The target is an Immunity 51 family protein from Flammeovirgaceae.

Target sequence: MKTSKDLNIPENLQEIISKEEYWEDDQFFPLNISITYGYDGDKSYTSYQISFEPEDAFEEINNIIRELKGEVSGYEWEVLIRKYLELKDPKLEEYTNGDSEWETCVLWITSEDFFRKLLDHTIEVTINHALAYKLLS

Starting nanobody binder, numbered sequentially: EVQLVESGGGLVQTGDSLRLSCAASGSDLSNLIVAWFRQAPGKQRELVARVNRGGKTKYADFAKVRFTISRDTAKQTVYLQMSSLRPEDTAVYYCAVADGLNPYWGQGTQVTVSS

Predicted structure:
Amino acid sequence: MKTSKDLNIPENLQEIISKEEYWEDDQFFPLNISITYGYDGDKSYTSYQISFEPEDAFEEINNIIRELKGEVSGYEWEVLIRKYLELKDPKLEEYTNGDSEWETCVLWITSEDFFRKLLDHTIEVTINHALAYKLLS
Amino acid sequence: EVQLVESGGGLVQTGDSLRLSCAASGSDLSNLIVAWFRQAPGKQRELVARVNRGGKTKYADFAKVRFTISRDTAKQTVYLQMSSLRPEDTAVYYCAVADGLNPYWGQGTQVTVSS
Repeated sequence: MKTSKDLNIPENLQEIISKEEYWEDDQFFPLNISITYGYDGDKSYTSYQISFEPEDAFEEINNIIRELKGEVSGYEWEVLIRKYLELKDPKLEEYTNGDSEWETCVLWITSEDFFRKLLDHTIEVTINHALAYKLLS
Repeated sequence: EVQLVESGGGLVQTGDSLRLSCAASGSDLSNLIVAWFRQAPGKQRELVARVNRGGKTKYADFAKVRFTISRDTAKQTVYLQMSSLRPEDTAVYYCAVADGLNPYWGQGTQVTVSS
């Protein structure tokens, strides 16, 4: 099973982002990992993003969401992941930002260490059907 | 275990068409997400196209008009039809499938488009 230890952020990340606006990793396909720079007023920061479309995968979890919430969306997946984070790592949940849309779940963080934890937790949610059921009940 | 073998790459001229094939063994493609990625020299690997279990497709911006992904579950084969090829399409093209979070990758097939 892949974990965040398999995520190898390149040493020349700044050069890549300067040329291409972002760096993406495809090792966790169908999860997408993207790193870019952002600004909050005058301050720059590094944005570490995980995103996925629920229709692409995770049908067992999708079925649980449909049963308990009526529809599957990126928004409902963000809710599920945040409930998991509240249980397992509330500090991480506090630092996790959302940018989800109907078709796409999008979460991002400005700390690499926190992002690696977010990635590992997200992976767990995608495979732990019993916990997903419990969290959404 | 899924094994993927790409074929159909080669040297072509600007404006040509080319169809890449990806033969799969070890699992039924009808229940998997299938995709094509490419990696040009000195660039990061990027998604070209994917099709999910329900048949919904998604294309990178550069591919939306010129490329078509499809699958033939009877032949257990994924295709990438490429038309109006350009030198910037030169890359190694990889077939990928995913069963949950377990992605399987082919070895890649080289496409070289000369002016």

All structures and binding effects here are predicted rather than measured, and may be mistaken.

## Variant 1

Q: The binder's Ala98, in CDR3, rests against target Phe29. Should I prioritize valine in its place?

A: No, predicted binding falls, so the starting design remains the baseline. Valine also reaches target Pro30, but binder Pro103 loses Phe29, suggesting that the branched side chain crowds its neighbor.

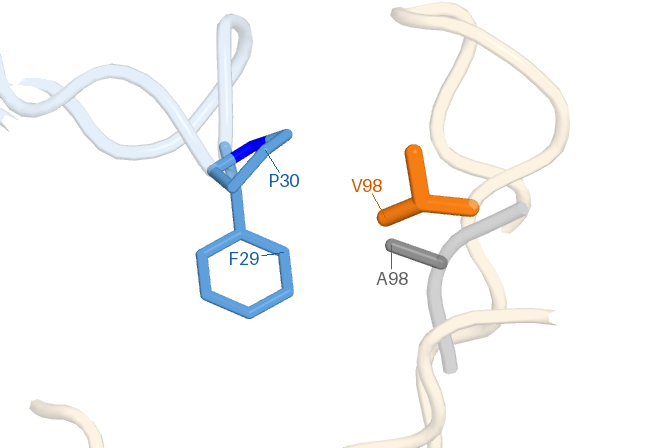
Valine (orange) in place of Ala98 (gray), with target Phe29 and Pro30 (blue). These views use one predicted model apiece and draw its polar contacts as dashes; the description keeps to bonds found in a majority of the models.

## Variant 2

Q: In CDR2, Arg50 forms a salt bridge with target Asp56, and Asn52 hydrogen-bonds to target Glu55's backbone. With tyrosine in place of both, would the binder lose grip?

A: Yes, its predicted grip loosens greatly. No reliable pose emerges, perhaps because neutral rings cannot replace a positive charge beside these acids.

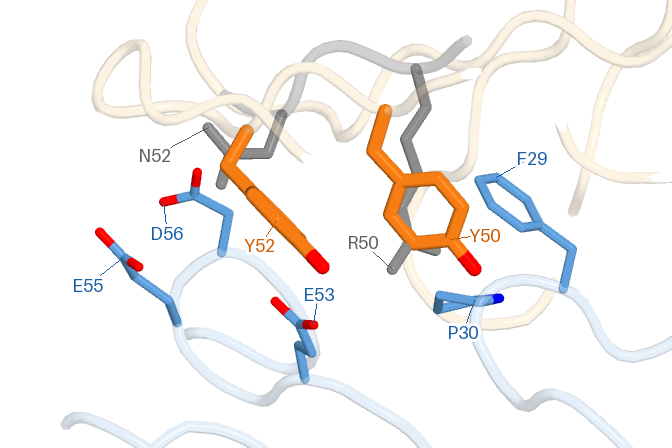
Tyrosines in place of Arg50 and Asn52, with target Glu53, Glu55 and Asp56.

## Variant 3

Q: Arg50 pairs with target Asp56, and CDR3's Pro103 touches target Phe29. Would valine in place of Arg50 and arginine in place of Pro103 disrupt binding?

A: Yes, severe disruption is predicted, with no dependable pose. Losing the salt bridge is a plausible cause, though neither edit is isolated.

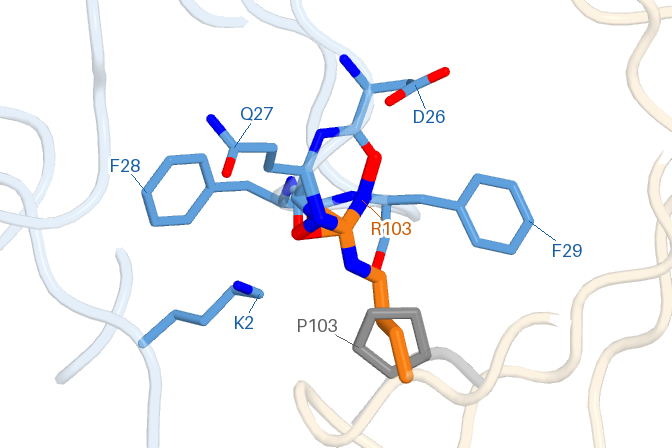
Arginine in place of Pro103, with target Gln27, Phe28 and Phe29.

## Variant 4

Q: CDR1's Ile33 touches target Phe29 and Asp56, while Asn52 bonds to target Glu55's backbone. Should I prioritize leucine in place of Ile33 with arginine in place of Asn52?

A: Yes, predicted binding rises, and this becomes the baseline. Arg52 forms salt bridges with target Glu53 and Asp56 and lies against Glu55 and Asp56. Binder Leu33 and Leu101 both gain target Pro30. Positive charge probably suits this acidic patch, although leucine may contribute.

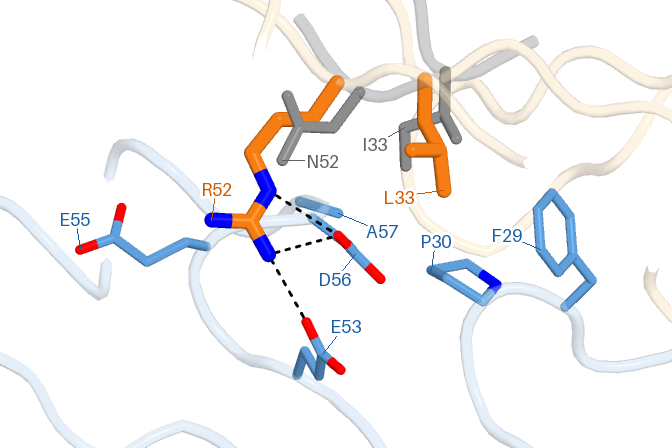
Leucine and arginine in place of Ile33 and Asn52, with target Pro30, Glu53 and Asp56.

## Variant 5

Q: Ala98 touches target Phe29, and Gly100 grazes target Phe29 and Pro30. Would arginine in place of Ala98 and isoleucine in place of Gly100 loosen the grip?

A: Yes, the modelled grip weakens sharply, leaving no trustworthy pose. This part of CDR3 may lack room for large side chains.

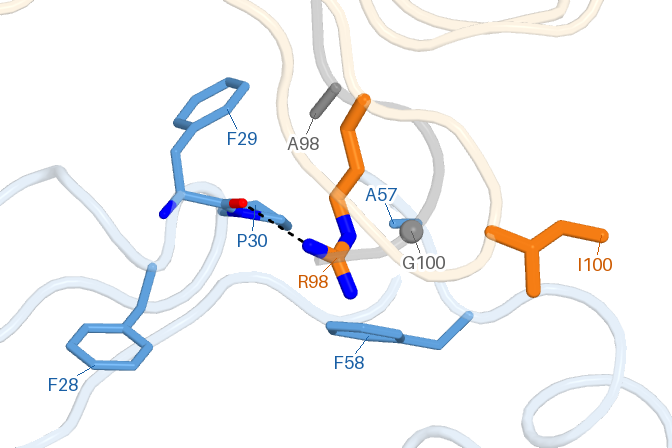
Arginine and isoleucine in place of Ala98 and Gly100, with target Phe29 and Pro30.

## Variant 6

Q: Arg50 now pairs with target Glu53 and Asp56, and Pro103 touches target Phe29. Would lysine in place of Arg50 and arginine in place of Pro103 disrupt binding?

A: Yes, binding is predicted to suffer. Lysine keeps both salt bridges, and Arg103 hydrogen-bonds to the target backbone from Gln27 to Phe29. However, binder Leu33 and Leu101 lose target Pro30, and binder Gln44 loses a hydrogen bond to target Glu20. These mixed changes do not clearly explain the decline.

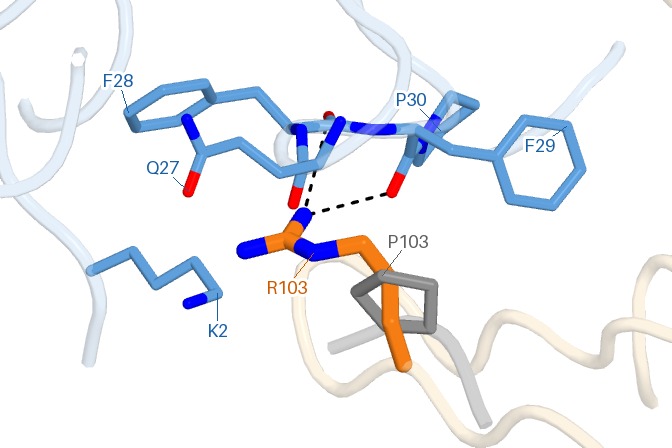
Arginine in place of Pro103, with target Gln27, Phe28, Phe29 and Pro30.

## Variant 7

Q: Leu33 touches target Phe29, Pro30 and Asp56, while CDR3's Asn102 has no lasting partner. Should I prioritize isoleucine in place of Leu33 with tryptophan in place of Asn102?

A: No, predicted binding falls steeply. Ile33 loses target Pro30, while Trp102 reaches target Met1 and Leu101 gains target Thr126. The contacts hardly explain so large a drop, though tryptophan's bulk might strain the loop.

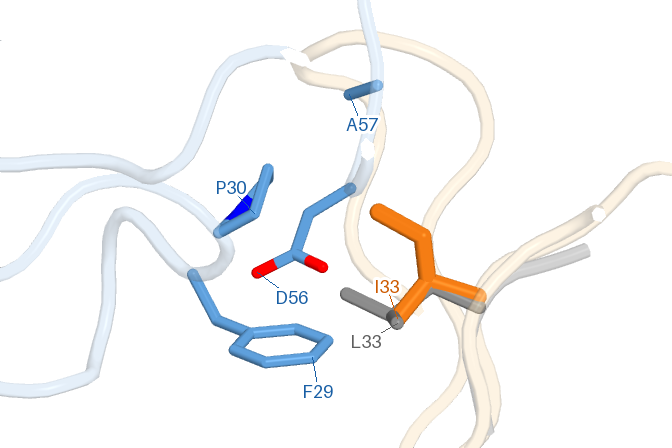
Isoleucine in place of Leu33, with target Phe29, Pro30 and Asp56.

## Variant 8

Q: In CDR3, Leu101 touches target Pro30, Leu31, Phe58 and Ile123, and Pro103 touches target Phe29. With tyrosine in place of Leu101 and glycine in place of Pro103, would the binder lose grip?

A: No, its predicted grip tightens, and both edits join the baseline. Tyr101 nestles against target Met1, Phe28, Leu31, Ile123 and Ile127 and hydrogen-bonds to Lys2's backbone. Gly103 only brushes target Phe29, which binder Ala96 and Trp105 now reach, while Leu33 loses target Pro30. Tyrosine plausibly suits a hydrophobic pocket with a polar rim, and glycine may free space, but their contributions cannot be separated.

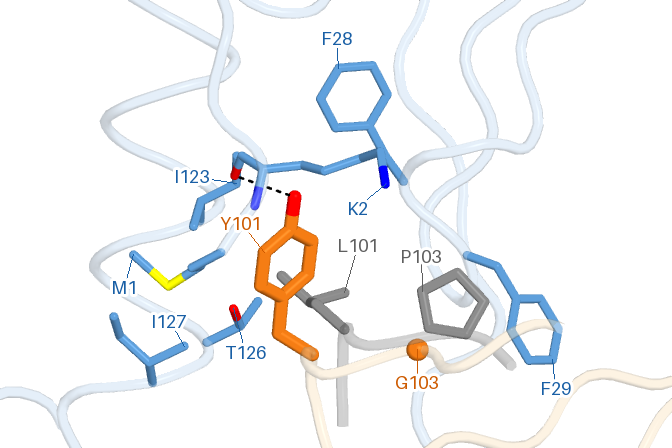
Tyrosine and glycine in place of Leu101 and Pro103, with target Met1, Lys2, Phe29 and Ile127.

## Variant 9

Q: Gly100 skims target Pro30, Ala57 and Phe58, and Tyr101 occupies the hydrophobic pocket. Would tyrosine in place of Gly100 and lysine in place of Tyr101 disrupt binding?

A: Yes, computed binding is badly disrupted. Tyr100 reaches target His129, but Lys101 keeps only target Met1 and Ile127. Binder Gln44 and Arg50 also lose packing. A charged chain probably replaces the ring poorly, and glycine's flexibility may be missed.

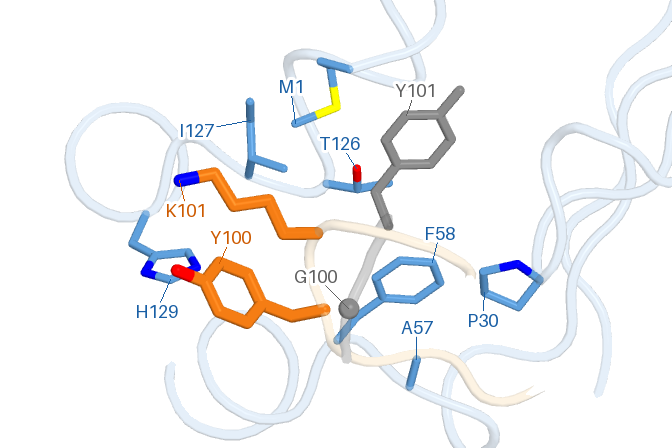
Tyrosine and lysine in place of Gly100 and Tyr101, with target Met1, Ile127 and His129.

## Variant 10

Q: CDR1's Ala35 touches target Phe29, and Arg52 pairs with target Glu53 and Asp56. Should I prioritize threonine in place of Ala35 with histidine in place of Arg52?

A: No, expected binding drops sharply, and the pose is uncertain. Histidine, shorter and mostly neutral, probably cannot sustain the salt bridges, while threonine may crowd target Phe29.

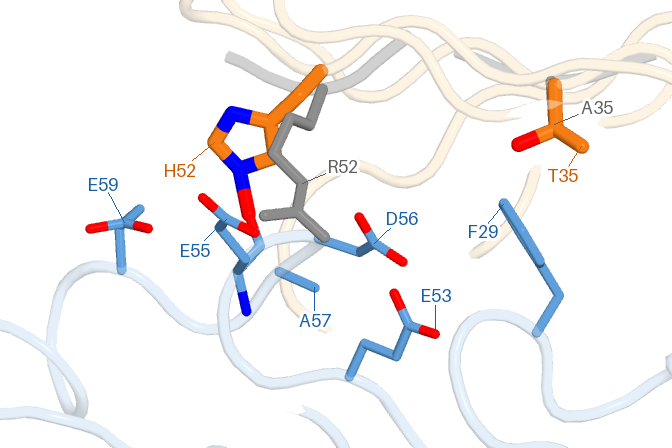
Threonine and histidine in place of Ala35 and Arg52, with target Phe29, Glu53 and Asp56.

## Variant 11

Q: Leu33 and Ala35 both touch target Phe29, and Leu33 also meets target Asp56. Would isoleucine in place of Leu33 and tyrosine in place of Ala35 loosen the grip?

A: Yes, the predicted grip is much weaker. Tyr35 touches target Phe29, but Ile33 does not. Despite new polar contacts elsewhere, binder Phe37, Gln44 and Arg52 lose packing against target Asp26, Trp23 and Asp56, respectively. The large ring may wedge the surfaces out of alignment.

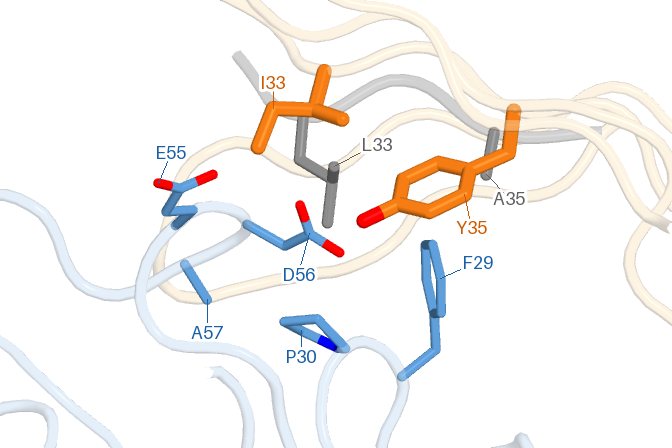
Isoleucine and tyrosine in place of Leu33 and Ala35, with target Phe29 and Asp56.

## Variant 12

Q: Ala35 borders target Phe29, and Tyr101 fills the pocket around target Ile123. Would methionine in place of Ala35 and glutamate in place of Tyr101 disrupt binding?

A: Yes, a large loss is predicted, without a credible pose. Burying a carboxylate is costly and methionine needs more room than alanine, so either could be responsible.

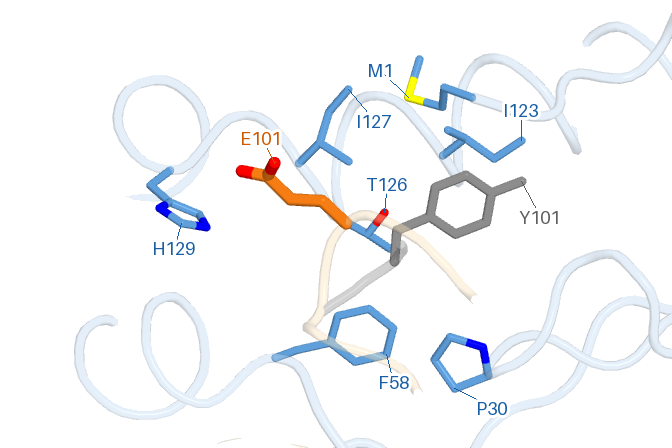
Glutamate in place of Tyr101, overlaid on the baseline's pose, with target Met1, Ile123 and Ile127.

## Variant 13

Q: Asn102 makes no persistent contact with the target. Should I prioritize proline in its place?

A: Yes, predicted binding rises, and proline joins the baseline. Pro102 touches target Met1, and Gly103 forms a backbone-to-backbone hydrogen bond with target Phe29. Binder Arg45 gains packing against target Asp26, and binder Lys56 pairs with target Glu103. This lone edit earns the credit, probably because proline holds CDR3 in a suitable shape.

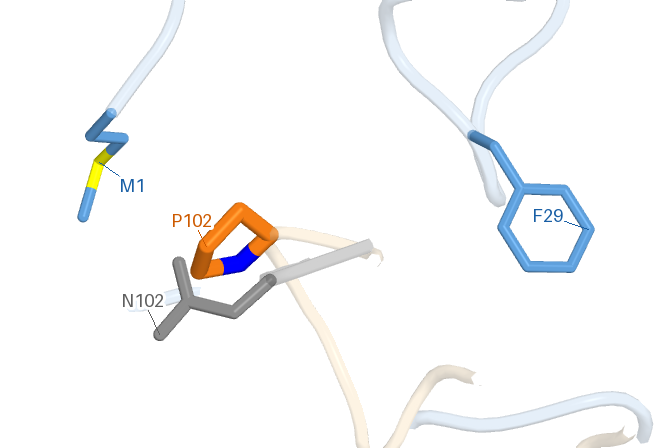
Proline in place of Asn102, with target Met1 and Phe29.

## Variant 14

Q: Leu33 touches target Phe29 and Asp56, while Tyr101 fills the pocket and bonds to target Lys2. With tyrosine in place of Leu33 and aspartate in place of Tyr101, would the binder lose grip?

A: Yes, its modelled grip loosens drastically, and no convincing pose remains. Short, charged aspartate likely suits the pocket poorly, and Tyr33 may be too bulky.

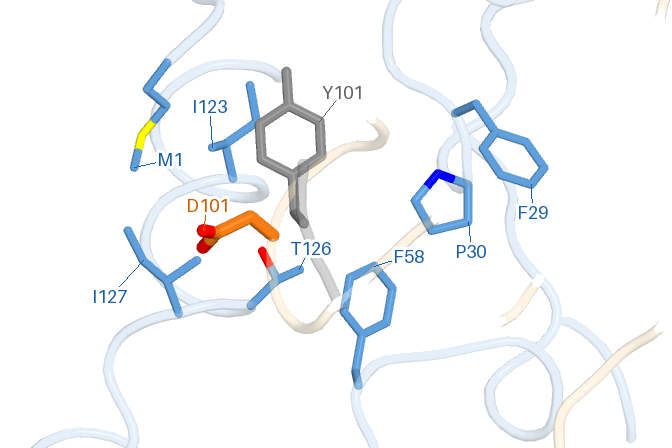
Aspartate in place of Tyr101, with target Met1, Ile123 and Ile127.

## Variant 15

Q: Arg50 pairs with target Glu53 and Asp56, and Tyr101 spans the pocket between target Met1 and Ile127. Would asparagine in place of Arg50 and isoleucine in place of Tyr101 disrupt binding?

A: Yes, predicted binding suffers greatly. Asn50 loses both salt bridges. Ile101 touches target Phe28, Leu31, Phe58, Ile123 and Thr126 but lacks tyrosine's hydrogen bond. Binder Pro102 gains target Lys2, while binder Phe37, Arg45 and Arg52 lose packing. Hydrophobic contact apparently cannot compensate for the missing polar bonds.

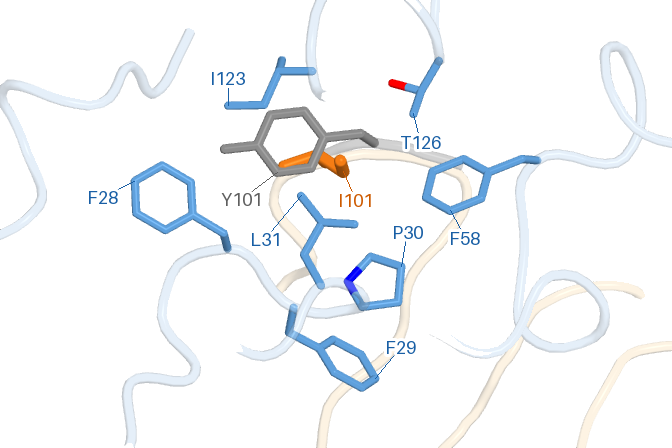
Isoleucine in place of Tyr101, with target Phe28, Leu31, Phe58 and Ile123.

## What the target wants

The best design is variant 13, predicted to bind far better than the start. It carries Leu33, Arg52, Tyr101, Pro102 and Gly103.

Final sequence: EVQLVESGGGLVQTGDSLRLSCAASGSDLSNLLVAWFRQAPGKQRELVARVRRGGKTKYADFAKVRFTISRDTAKQTVYLQMSSLRPEDTAVYYCAVADGYPGYWGQGTQVTVSS

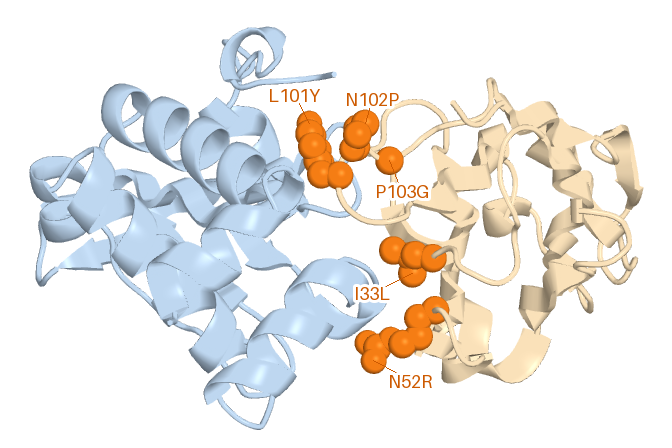
The final complex, with the target pale blue, the binder pale orange and changed side chains as orange spheres.

The predictions favor a snug enclosure of target Phe29 by the binder's small Ala35, Ala96 and Ala98 and its larger hydrophobic Leu33, Phe37 and Trp105. Nearby, framework Gln44 bonds to the target backbone, and Arg45 pairs with target Asp26.

They also favor long, positive side chains in CDR2, with Arg50 and Arg52 facing target Glu53 and Asp56, supported by binder Lys56 and Lys58. In CDR3, they favor tyrosine at 101 for both packing and hydrogen bonding, followed by proline and glycine, which appear to shape the loop.

Although most edits come in pairs, the predictions argue against enlarging binder positions 35, 98 or 100, removing the positive charge at 50 or 52, or placing a charge at 101.